Target, a WXG100 family type VII secretion target from Faecalibacterium: MESNQAQVIRQDLRNFSGAVQNMVQGVRAASISWGDQNYQMLFRSIQGLSIKSKRVLDSGNRAAQAAERFFEISQEQY

Starting binder, a 92-residue minibinder: SKEEIKEAIKNLEELKELLKDVYEKYKELAKLIDRAIKAVKKAEDKSKEIKEEVLKQLRKVKKYLKLVYSEIKKIIEILDEMIEELEKKLAQ

Modelled complex:
């Protein structure tokens, strides 16, 4: 259970990152045919969220490393 | 050590708070997607084929947004479980 938690966090972070990338690609693909004011607001917003989502990945890697470290300590006590 | 457990809890709580903030910002993005979809449907100066392709792409964006929500919720659930376990070990 404890060792699996770090692996699950890493996998879910990869899935999260992939979904964000696919959203960006979809907005970019729509821009080939569309460029009105609503689109431009959407494009700016998703770019900002993509940057902020990178901070989630950085923090998530630290959280996963902490979980692995603690699991190793727990195994030494058993 | 207890110091290492406290640091781990701190790191997990930082991620949880960031995920909560990001989740709310993605809810605001959903409103922008919906407004963009409405604008495409109202447009009369573009062909039906162009409008259908743009709507297809925007619906795909909504699909991936639902996946983003799902992943955020799954990670938060795991973080809550890990924090609880670490707090129990800290009390020992």

WXG100 proteins are small, helical proteins associated with type VII secretion systems. Everything here, from the contacts to the verdicts on binding, is inferred from predicted structures; nothing was measured.

The binder has two long helices, and both lie against the target's helical surface. Helix 1 runs its leucines and valines past the target's A63, S59, V56, K52, L49, S45 and L42. Helix 2 covers M23, A19, F16, L13 and I9. Near the turn between the helices, several binder residues surround the target's W34. Charge matters at the edges: the binder's E4 pairs with the target's R69, and its D21 with the target's K52. The site is therefore a greasy stripe with basic residues along it.

Each mutant below is compared with the parent, meaning the best design so far.

## K25I, middle of helix 1

What happens to predicted binding if we go with K25I? In the parent, the binder's K25 lies against the target's L49 and K52.

Result: It improves, and K25I becomes the new parent. I25 keeps both neighbors, L49 and K52. A likely reason is charge: lysine brings a positive charge close to the target's own K52, while isoleucine brings only a greasy surface that suits L49.

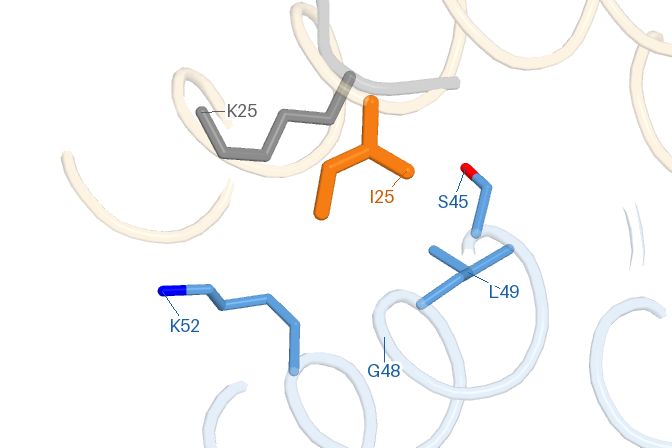
K25I on the binder, with the old side chain in gray, the new one in orange and the target's S45, G48, L49 and K52 in blue. Here and below, any dashes link polar atoms that lie close in one sampled model; the text counts only contacts that most of the models share.

## L65F, middle of helix 2

Rate L65F for predicted binding: helps, hurts, or neutral? The binder's L65 sits on helix 2 and rests against the target's M23.

Result: Hurts, and by a large margin, so the parent stays. F65 still meets M23, but contacts elsewhere disappear, including a salt bridge between the binder's E14 and the target's R62. The bulkier aromatic ring may be a poor fit here, though the local contact alone doesn't show why.

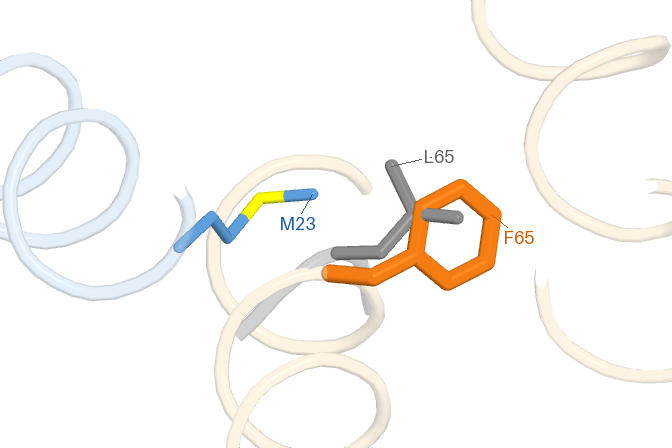
L65F on the binder, beside the target's M23.

## V22A, middle of helix 1

Summarise the predicted binding consequence of the V22A variant for the target. The binder's V22 is a small greasy residue on helix 1, lying against the target's K52.

Result: Much reduced binding, and the parent stays. The model doesn't place A22 with any confidence, so its contacts can't be read. Alanine offers less greasy surface than valine, which probably leaves this part of the helix underfilled.

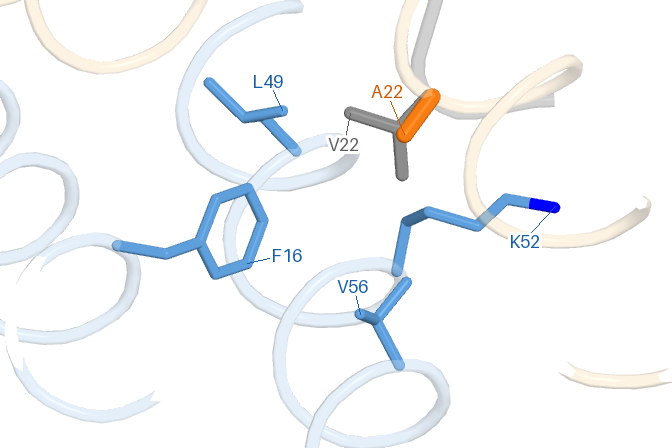
V22A on the binder, near the target's F16, L49, K52 and V56.

## A8M, early in helix 1

Does A8M confer improved predicted recognition of the target? The binder's A8 is a small residue near the start of helix 1, touching the target's F70.

Result: No; recognition is roughly unaffected, and the parent stays. M8 reaches more of the target, meeting A66, R69, F70 and I73. Those added contacts bring no predicted gain, and the model doesn't explain why.

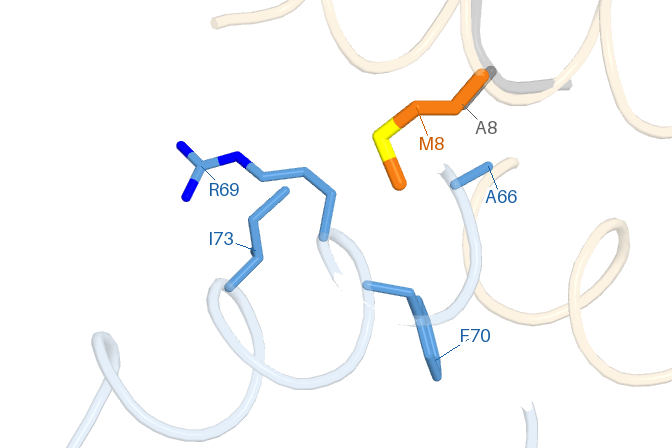
A8M on the binder, with the target's A66, R69, F70 and I73.

## L15F, first half of helix 1

What happens to predicted binding if we go with L15F? The binder's L15 nestles among the target's V56, S59 and G60, and its backbone hydrogen-bonds to S59.

Result: Binding gets much weaker, so the parent stays. The position of F15 is too uncertain to list contacts. Phenylalanine is bulkier than leucine, and the likeliest reading is that this spot lacks room for the ring.

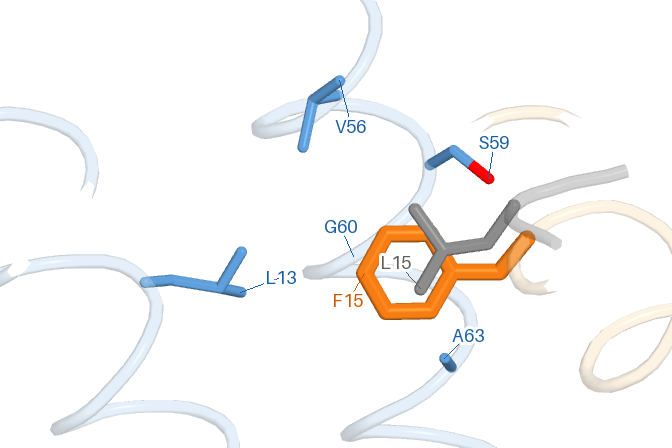
L15F on the binder, with the target's L13, V56, S59, G60 and A63.

## L29I, second half of helix 1

Rate L29I for predicted binding: helps, hurts, or neutral? The binder's L29 lies against the target's S45, I46 and L49.

Result: Helps, and L29I joins K25I in the parent. I29 keeps all three neighbors and adds the target's M23. The two side chains are equally greasy and made of the same atoms, so the difference probably lies in shape, with isoleucine's branching nearer the backbone.

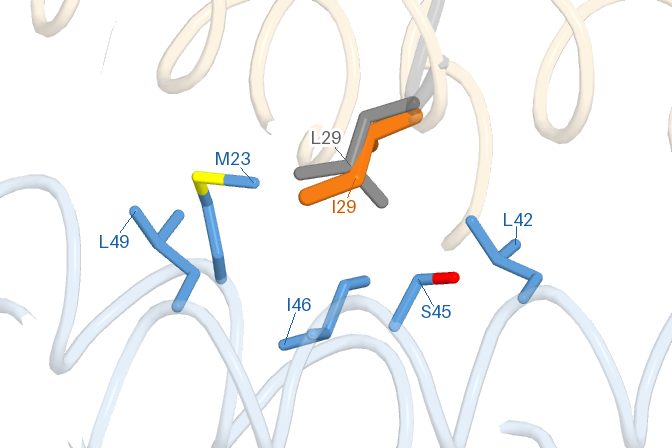
L29I on the binder, with the target's M23, L42, S45, I46 and L49.

## A8L and L12W, early in helix 1

Summarise the predicted binding consequence of the A8L, L12W variant for the target. In the parent, the binder's A8 touches the target's F70, and L12, one helical turn along, touches A63.

Result: Enhanced binding, and both substitutions enter the parent. L8 now covers the target's A66 and R69. W12 meets A63, A66 and F70, and its side chain hydrogen-bonds to the backbone of A63. Tryptophan's large aromatic surface suits a patch containing F70, but the two changes came together, so neither can claim the gain.

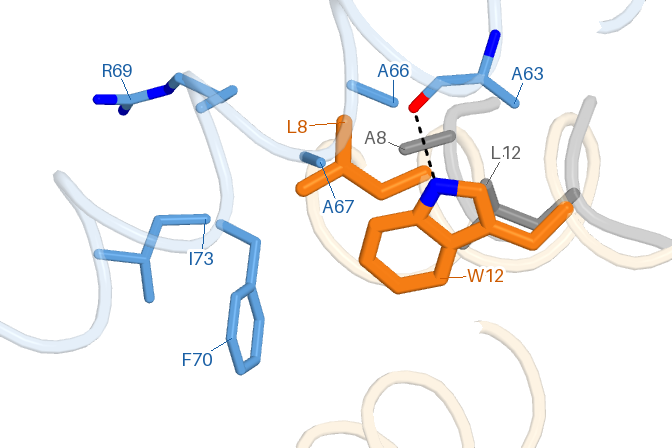
A8L and L12W on the binder, with the target's A63, A66, A67, R69, F70 and I73.

## K51L, E71M, E85F and K89A, along helix 2

Does the combination of K51L, E71M, E85F and K89A confer improved predicted recognition of the target? The binder's K51 lies against the target's W34, E85 against F70 and K89 against I73. E71 touches D12, N15 and F16 and hydrogen-bonds to N15, although its negative charge sits close to that of D12.

Result: No, recognition worsens greatly, and the parent stays. L51 and F85 keep their neighbors, while A89 loses its own. M71 removes the clash of like charges but also the hydrogen bond to N15. That lost polar partner may contribute, but the bundle can't assign blame.

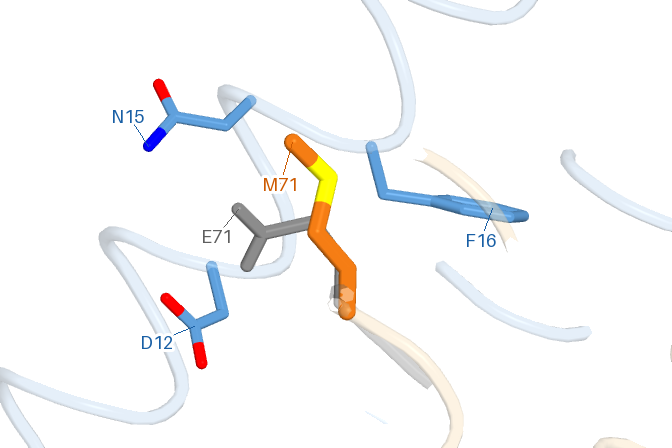
E71M on the binder, with the target's D12, N15 and F16.

## N11L and A39D, near the two ends of helix 1

What happens to predicted binding if we go with N11L and A39D? The binder's N11 only grazes the target's S59 and A66. A39, close to the turn, has equally light contact with W34, D36 and N38.

Result: Binding gets weaker, and the parent stays. L11 now meets the target's A63, and D39 hydrogen-bonds to N38 but sits near the like-charged D36. Farther off, the binder's E4 loses its salt bridge with the target's R69. That loss may matter, but which substitution is responsible is unclear.

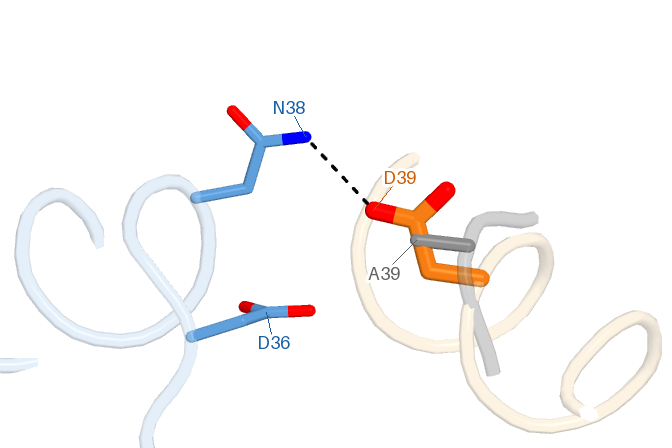
A39D on the binder, with the target's D36 and N38.

## Y64D, middle of helix 2

Rate Y64D for predicted binding: helps, hurts, or neutral? The binder's Y64 lays its aromatic ring against the target's A19 and N22.

Result: Hurts, by a large margin, so the parent stays. D64 touches M23 instead. Aspartate is small and charged, a poor replacement for a broad ring and a poor companion for greasy M23.

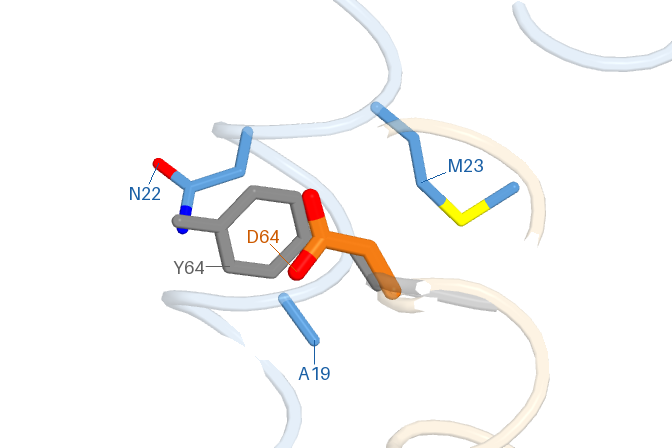
Y64D on the binder, with the target's A19, N22 and M23.

## L65F again, on the current parent

Summarise the predicted binding consequence of the L65F variant for the target, now that the parent also carries L29I, A8L and L12W. The binder's L65 still rests against the target's M23.

Result: Reduced binding, and the parent stays. F65 again keeps M23, while the binder's L15 loses its contact with the target's V56. The drop is less severe than before, but its direction is the same, which fits the idea that the ring is too bulky here.

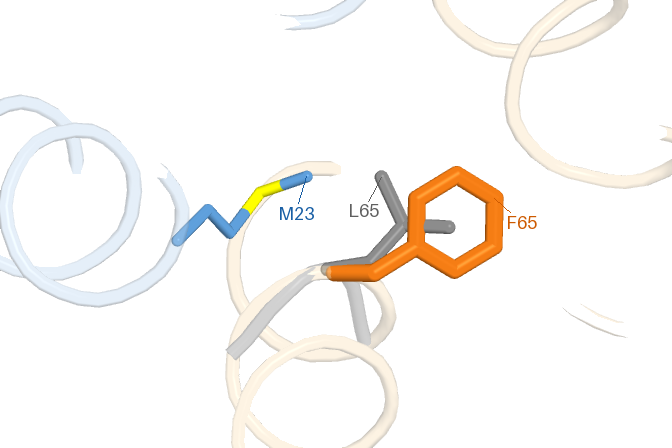
L65F on the updated parent, beside the target's M23.

## E28T and Y64D, one on each helix

Does E28T together with Y64D confer improved predicted recognition of the target? The binder's E28 hydrogen-bonds to the target's S45, and Y64 lies against A19 and N22.

Result: No, recognition worsens greatly, and the parent stays. T28 merely skims S45, and D64 touches A19 and M23. Y64D alone was already strongly unfavorable on this parent, so it could account for the result; the effect of E28T remains unknown.

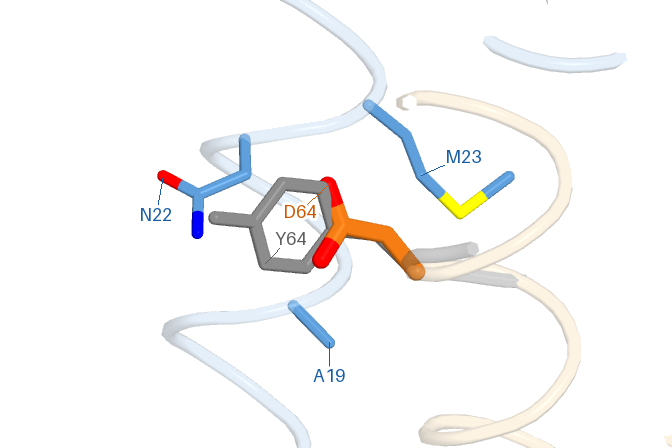
Y64D from the E28T, Y64D mutant, with the target's A19, N22 and M23.

## L18I, K51E, L65K and I78V, across both helices

What happens to predicted binding if we go with L18I, K51E, L65K and I78V? The binder's L18 lies against the target's R55 and V56, K51 against W34, L65 against M23, and I78 against Q5, V8 and I9.

Result: Binding gets much weaker, so the parent stays. I18 is left with a faint touch on S59, and the other three new residues have no lasting contact. Placing a charged lysine where leucine met M23 is an obvious suspect, but four simultaneous changes prevent a firm verdict.

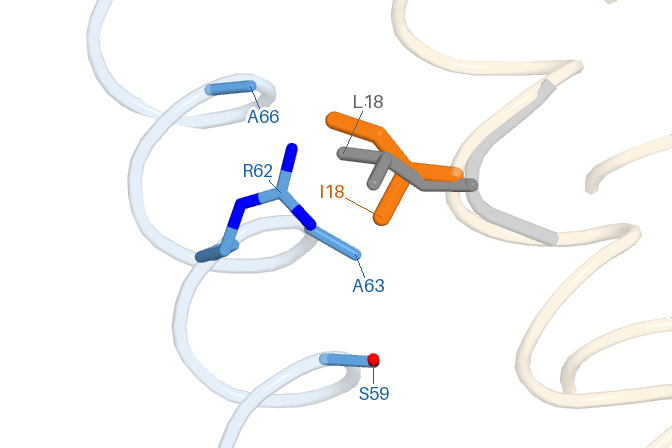
L18I, with the old binder laid onto the new pose, near the target's S59, R62, A63 and A66.

## L15F and I33V, on helix 1

Rate L15F with I33V for predicted binding: helps, hurts, or neutral? The binder's L15 sits among the target's V56, S59, G60 and A63, with its backbone hydrogen-bonded to S59. I33 lies against L42.

Result: Hurts, by a large margin, and the parent stays. F15 keeps the same neighbors but loses the backbone hydrogen bond, and V33 still meets L42. This matches the earlier L15F result, and again the larger ring is the plausible problem. The part played by I33V can't be separated.

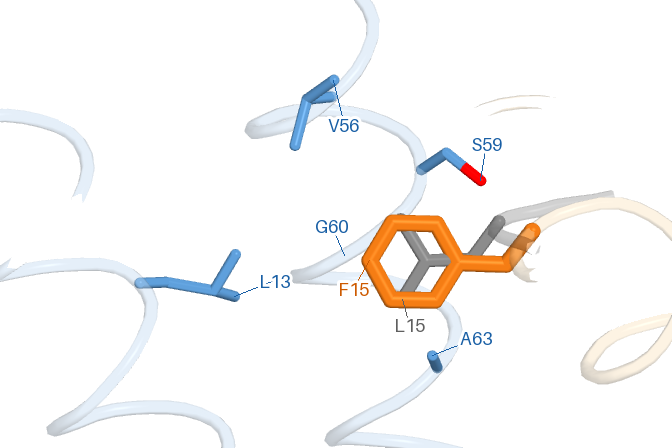
L15F from the L15F, I33V mutant, with the target's L13, V56, S59, G60 and A63.

## I25Y, R35Y, L58Y and E85F, across both helices

Summarise the predicted binding consequence of the I25Y, R35Y, L58Y, E85F variant for the target. The binder's I25 lies against the target's L49 and K52, and E85 against F70. R35 and L58 only brush N38 and L42.

Result: Roughly unaltered binding, and the parent stays. Y25 spreads over S45, G48, L49 and K52, and its side chain hydrogen-bonds to the backbone of S45. Y58 reaches A30, Y39 and L42. Meanwhile, the binder's E28 loses its hydrogen bond to S45 and I29 loses M23, so gains and losses may cancel.

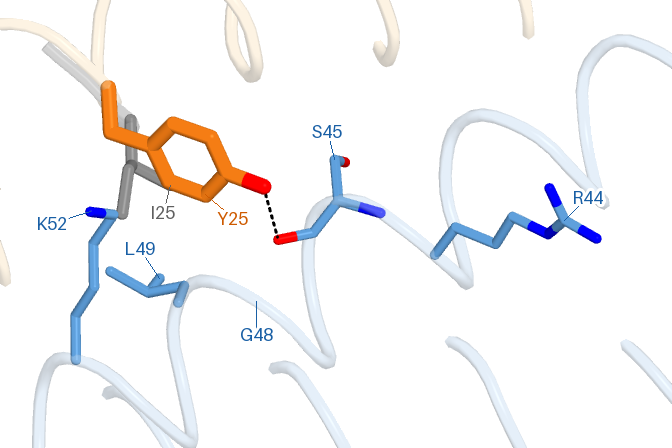
I25Y on the binder, with the target's R44, S45, G48, L49 and K52.

## D21E, E53F, V61I and K89Y, across both helices

Does the combination of D21E, E53F, V61I and K89Y confer improved predicted recognition of the target? The binder's D21 forms a salt bridge with the target's K52, and V61 lies against M23, G26 and V27. K89 touches I73, while E53 has no lasting contact.

Result: Yes, recognition improves, and all four substitutions enter the parent. E21 keeps the salt bridge, F53 now meets A29, and I61 holds its old neighbors while adding I46. Y89 has only a light touch on Q77. Extra greasy surface at 53 and 61 plausibly helps, but the shares can't be divided.

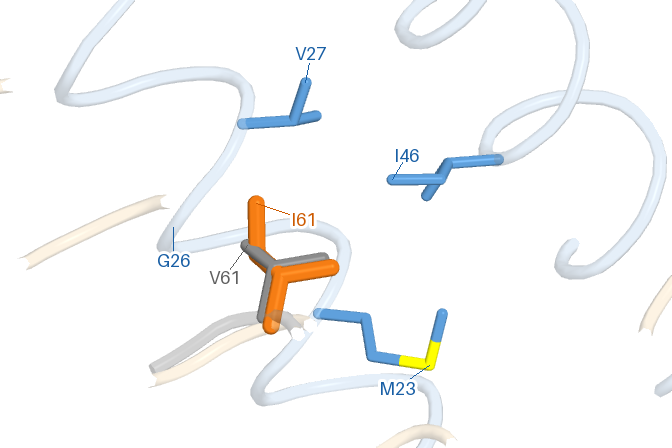
V61I on the binder, with the target's M23, G26, V27 and I46.

## E4Q, I5V, E28D and I29L, along helix 1

What happens to predicted binding if we go with E4Q, I5V, E28D and I29L? The binder's E4 forms a salt bridge with the target's R69, and I29 lies against M23, S45, I46 and L49. E28 skims S45, and I5 has no lasting contact.

Result: Binding gets much weaker, so the parent stays. The whole binder shifts in the model. Q4 lacks the charge to pair with R69 and only brushes I73, while L29 keeps L49 alone. Either loss could matter, but the bundle doesn't separate them.

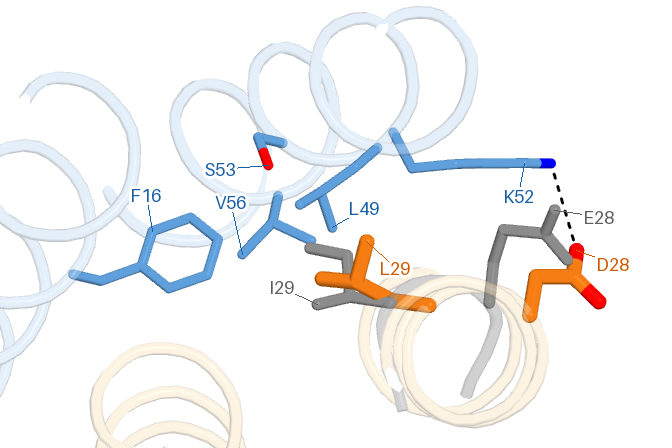
I29L and E28D, with the old binder laid onto the new pose, near the target's F16, L49, K52, S53 and V56.

## A39D alone, at the end of helix 1

Rate A39D for predicted binding: helps, hurts, or neutral? The binder's A39 has only light contact with the target's D36 and N38.

Result: Neutral, or close to it, and the parent stays. D39 sits near the like-charged D36, and this time there is no hydrogen bond to N38. A position with so little contact probably has little influence.

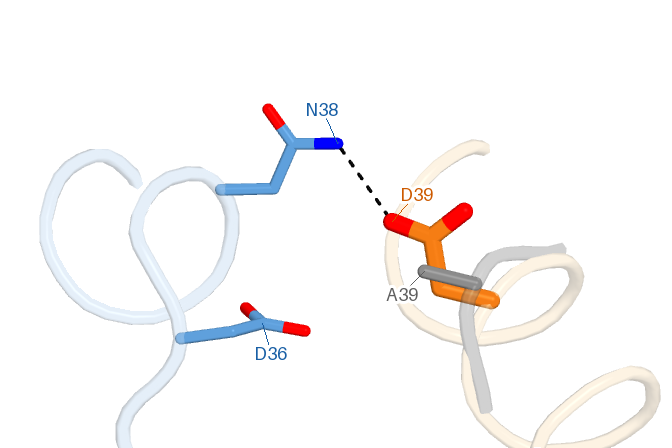
A39D on the binder, with the target's D36 and N38.

## I29R, second half of helix 1

Summarise the predicted binding consequence of the I29R variant for the target. The binder's I29 lies against the target's M23, S45, I46 and L49.

Result: Much reduced binding, and the parent stays. R29 hydrogen-bonds to S45 but gives up M23, I46 and L49. A long, charged side chain is a poor match for those greasy neighbors, and one polar contact apparently doesn't compensate.

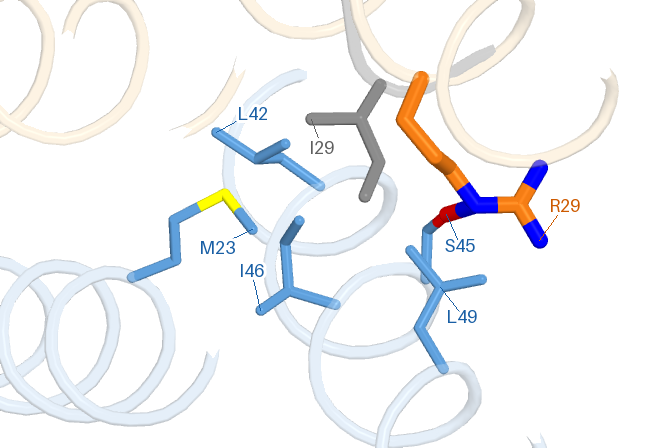
I29R on the binder, with the target's M23, L42, S45, I46 and L49.

## The best design and what this target wants

The best design carries A8L, L12W, D21E, K25I, L29I, E53F, V61I and K89Y, and its predicted binding is far better than the starting binder's.

Final binder: SKEEIKELIKNWEELKELLKEVYEIYKEIAKLIDRAIKAVKKAEDKSKEIKEFVLKQLRKIKKYLKLVYSEIKKIIEILDEMIEELEKYLAQ

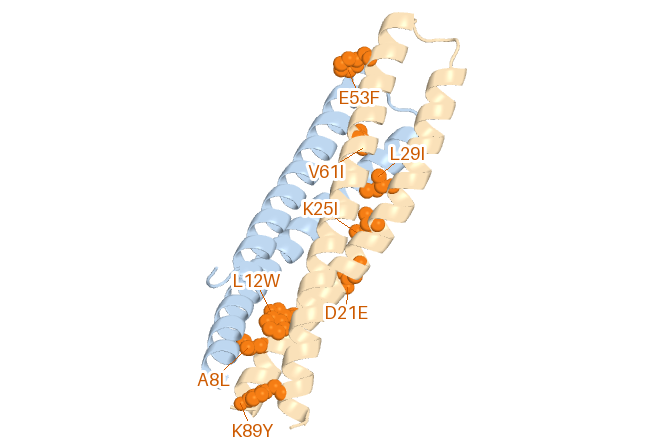
The whole final complex, with the target in pale blue, the binder in pale orange and the side chains that differ from the start as orange spheres.

The predictions favor a continuous greasy face on helix 1. Keep leucine at 15, since phenylalanine does badly there on two parents. Keep valine at 22 rather than alanine. Position 25 does well with an uncharged side chain beside the target's K52: isoleucine beats lysine, and tyrosine is tolerated within a neutral bundle. Position 29 favors isoleucine over leucine, and arginine is strongly disfavored.

At the start of helix 1, leucine at 8 with tryptophan at 12 is a favorable pair over A63, A66, R69 and F70, though methionine at 8 alone changes little.

On helix 2, position 64 wants tyrosine's ring, not aspartate, and 65 prefers leucine to phenylalanine. Isoleucine at 61 and phenylalanine at 53 belong to a favorable bundle, so their separate worth is uncertain.

Acidic residues suit the target's basic ones: E4 faces R69, E14 faces R62 and E21 faces K52. That is sound charge chemistry, but no mutant tests these pairs in isolation. The residues around W34 also look important from their contacts, yet they remain largely untested.

What to avoid is clearer: charges against the greasy stripe, extra bulk at 15 and 65, and lost volume at 22. More contact isn't a guarantee of better predicted binding, as A8M shows.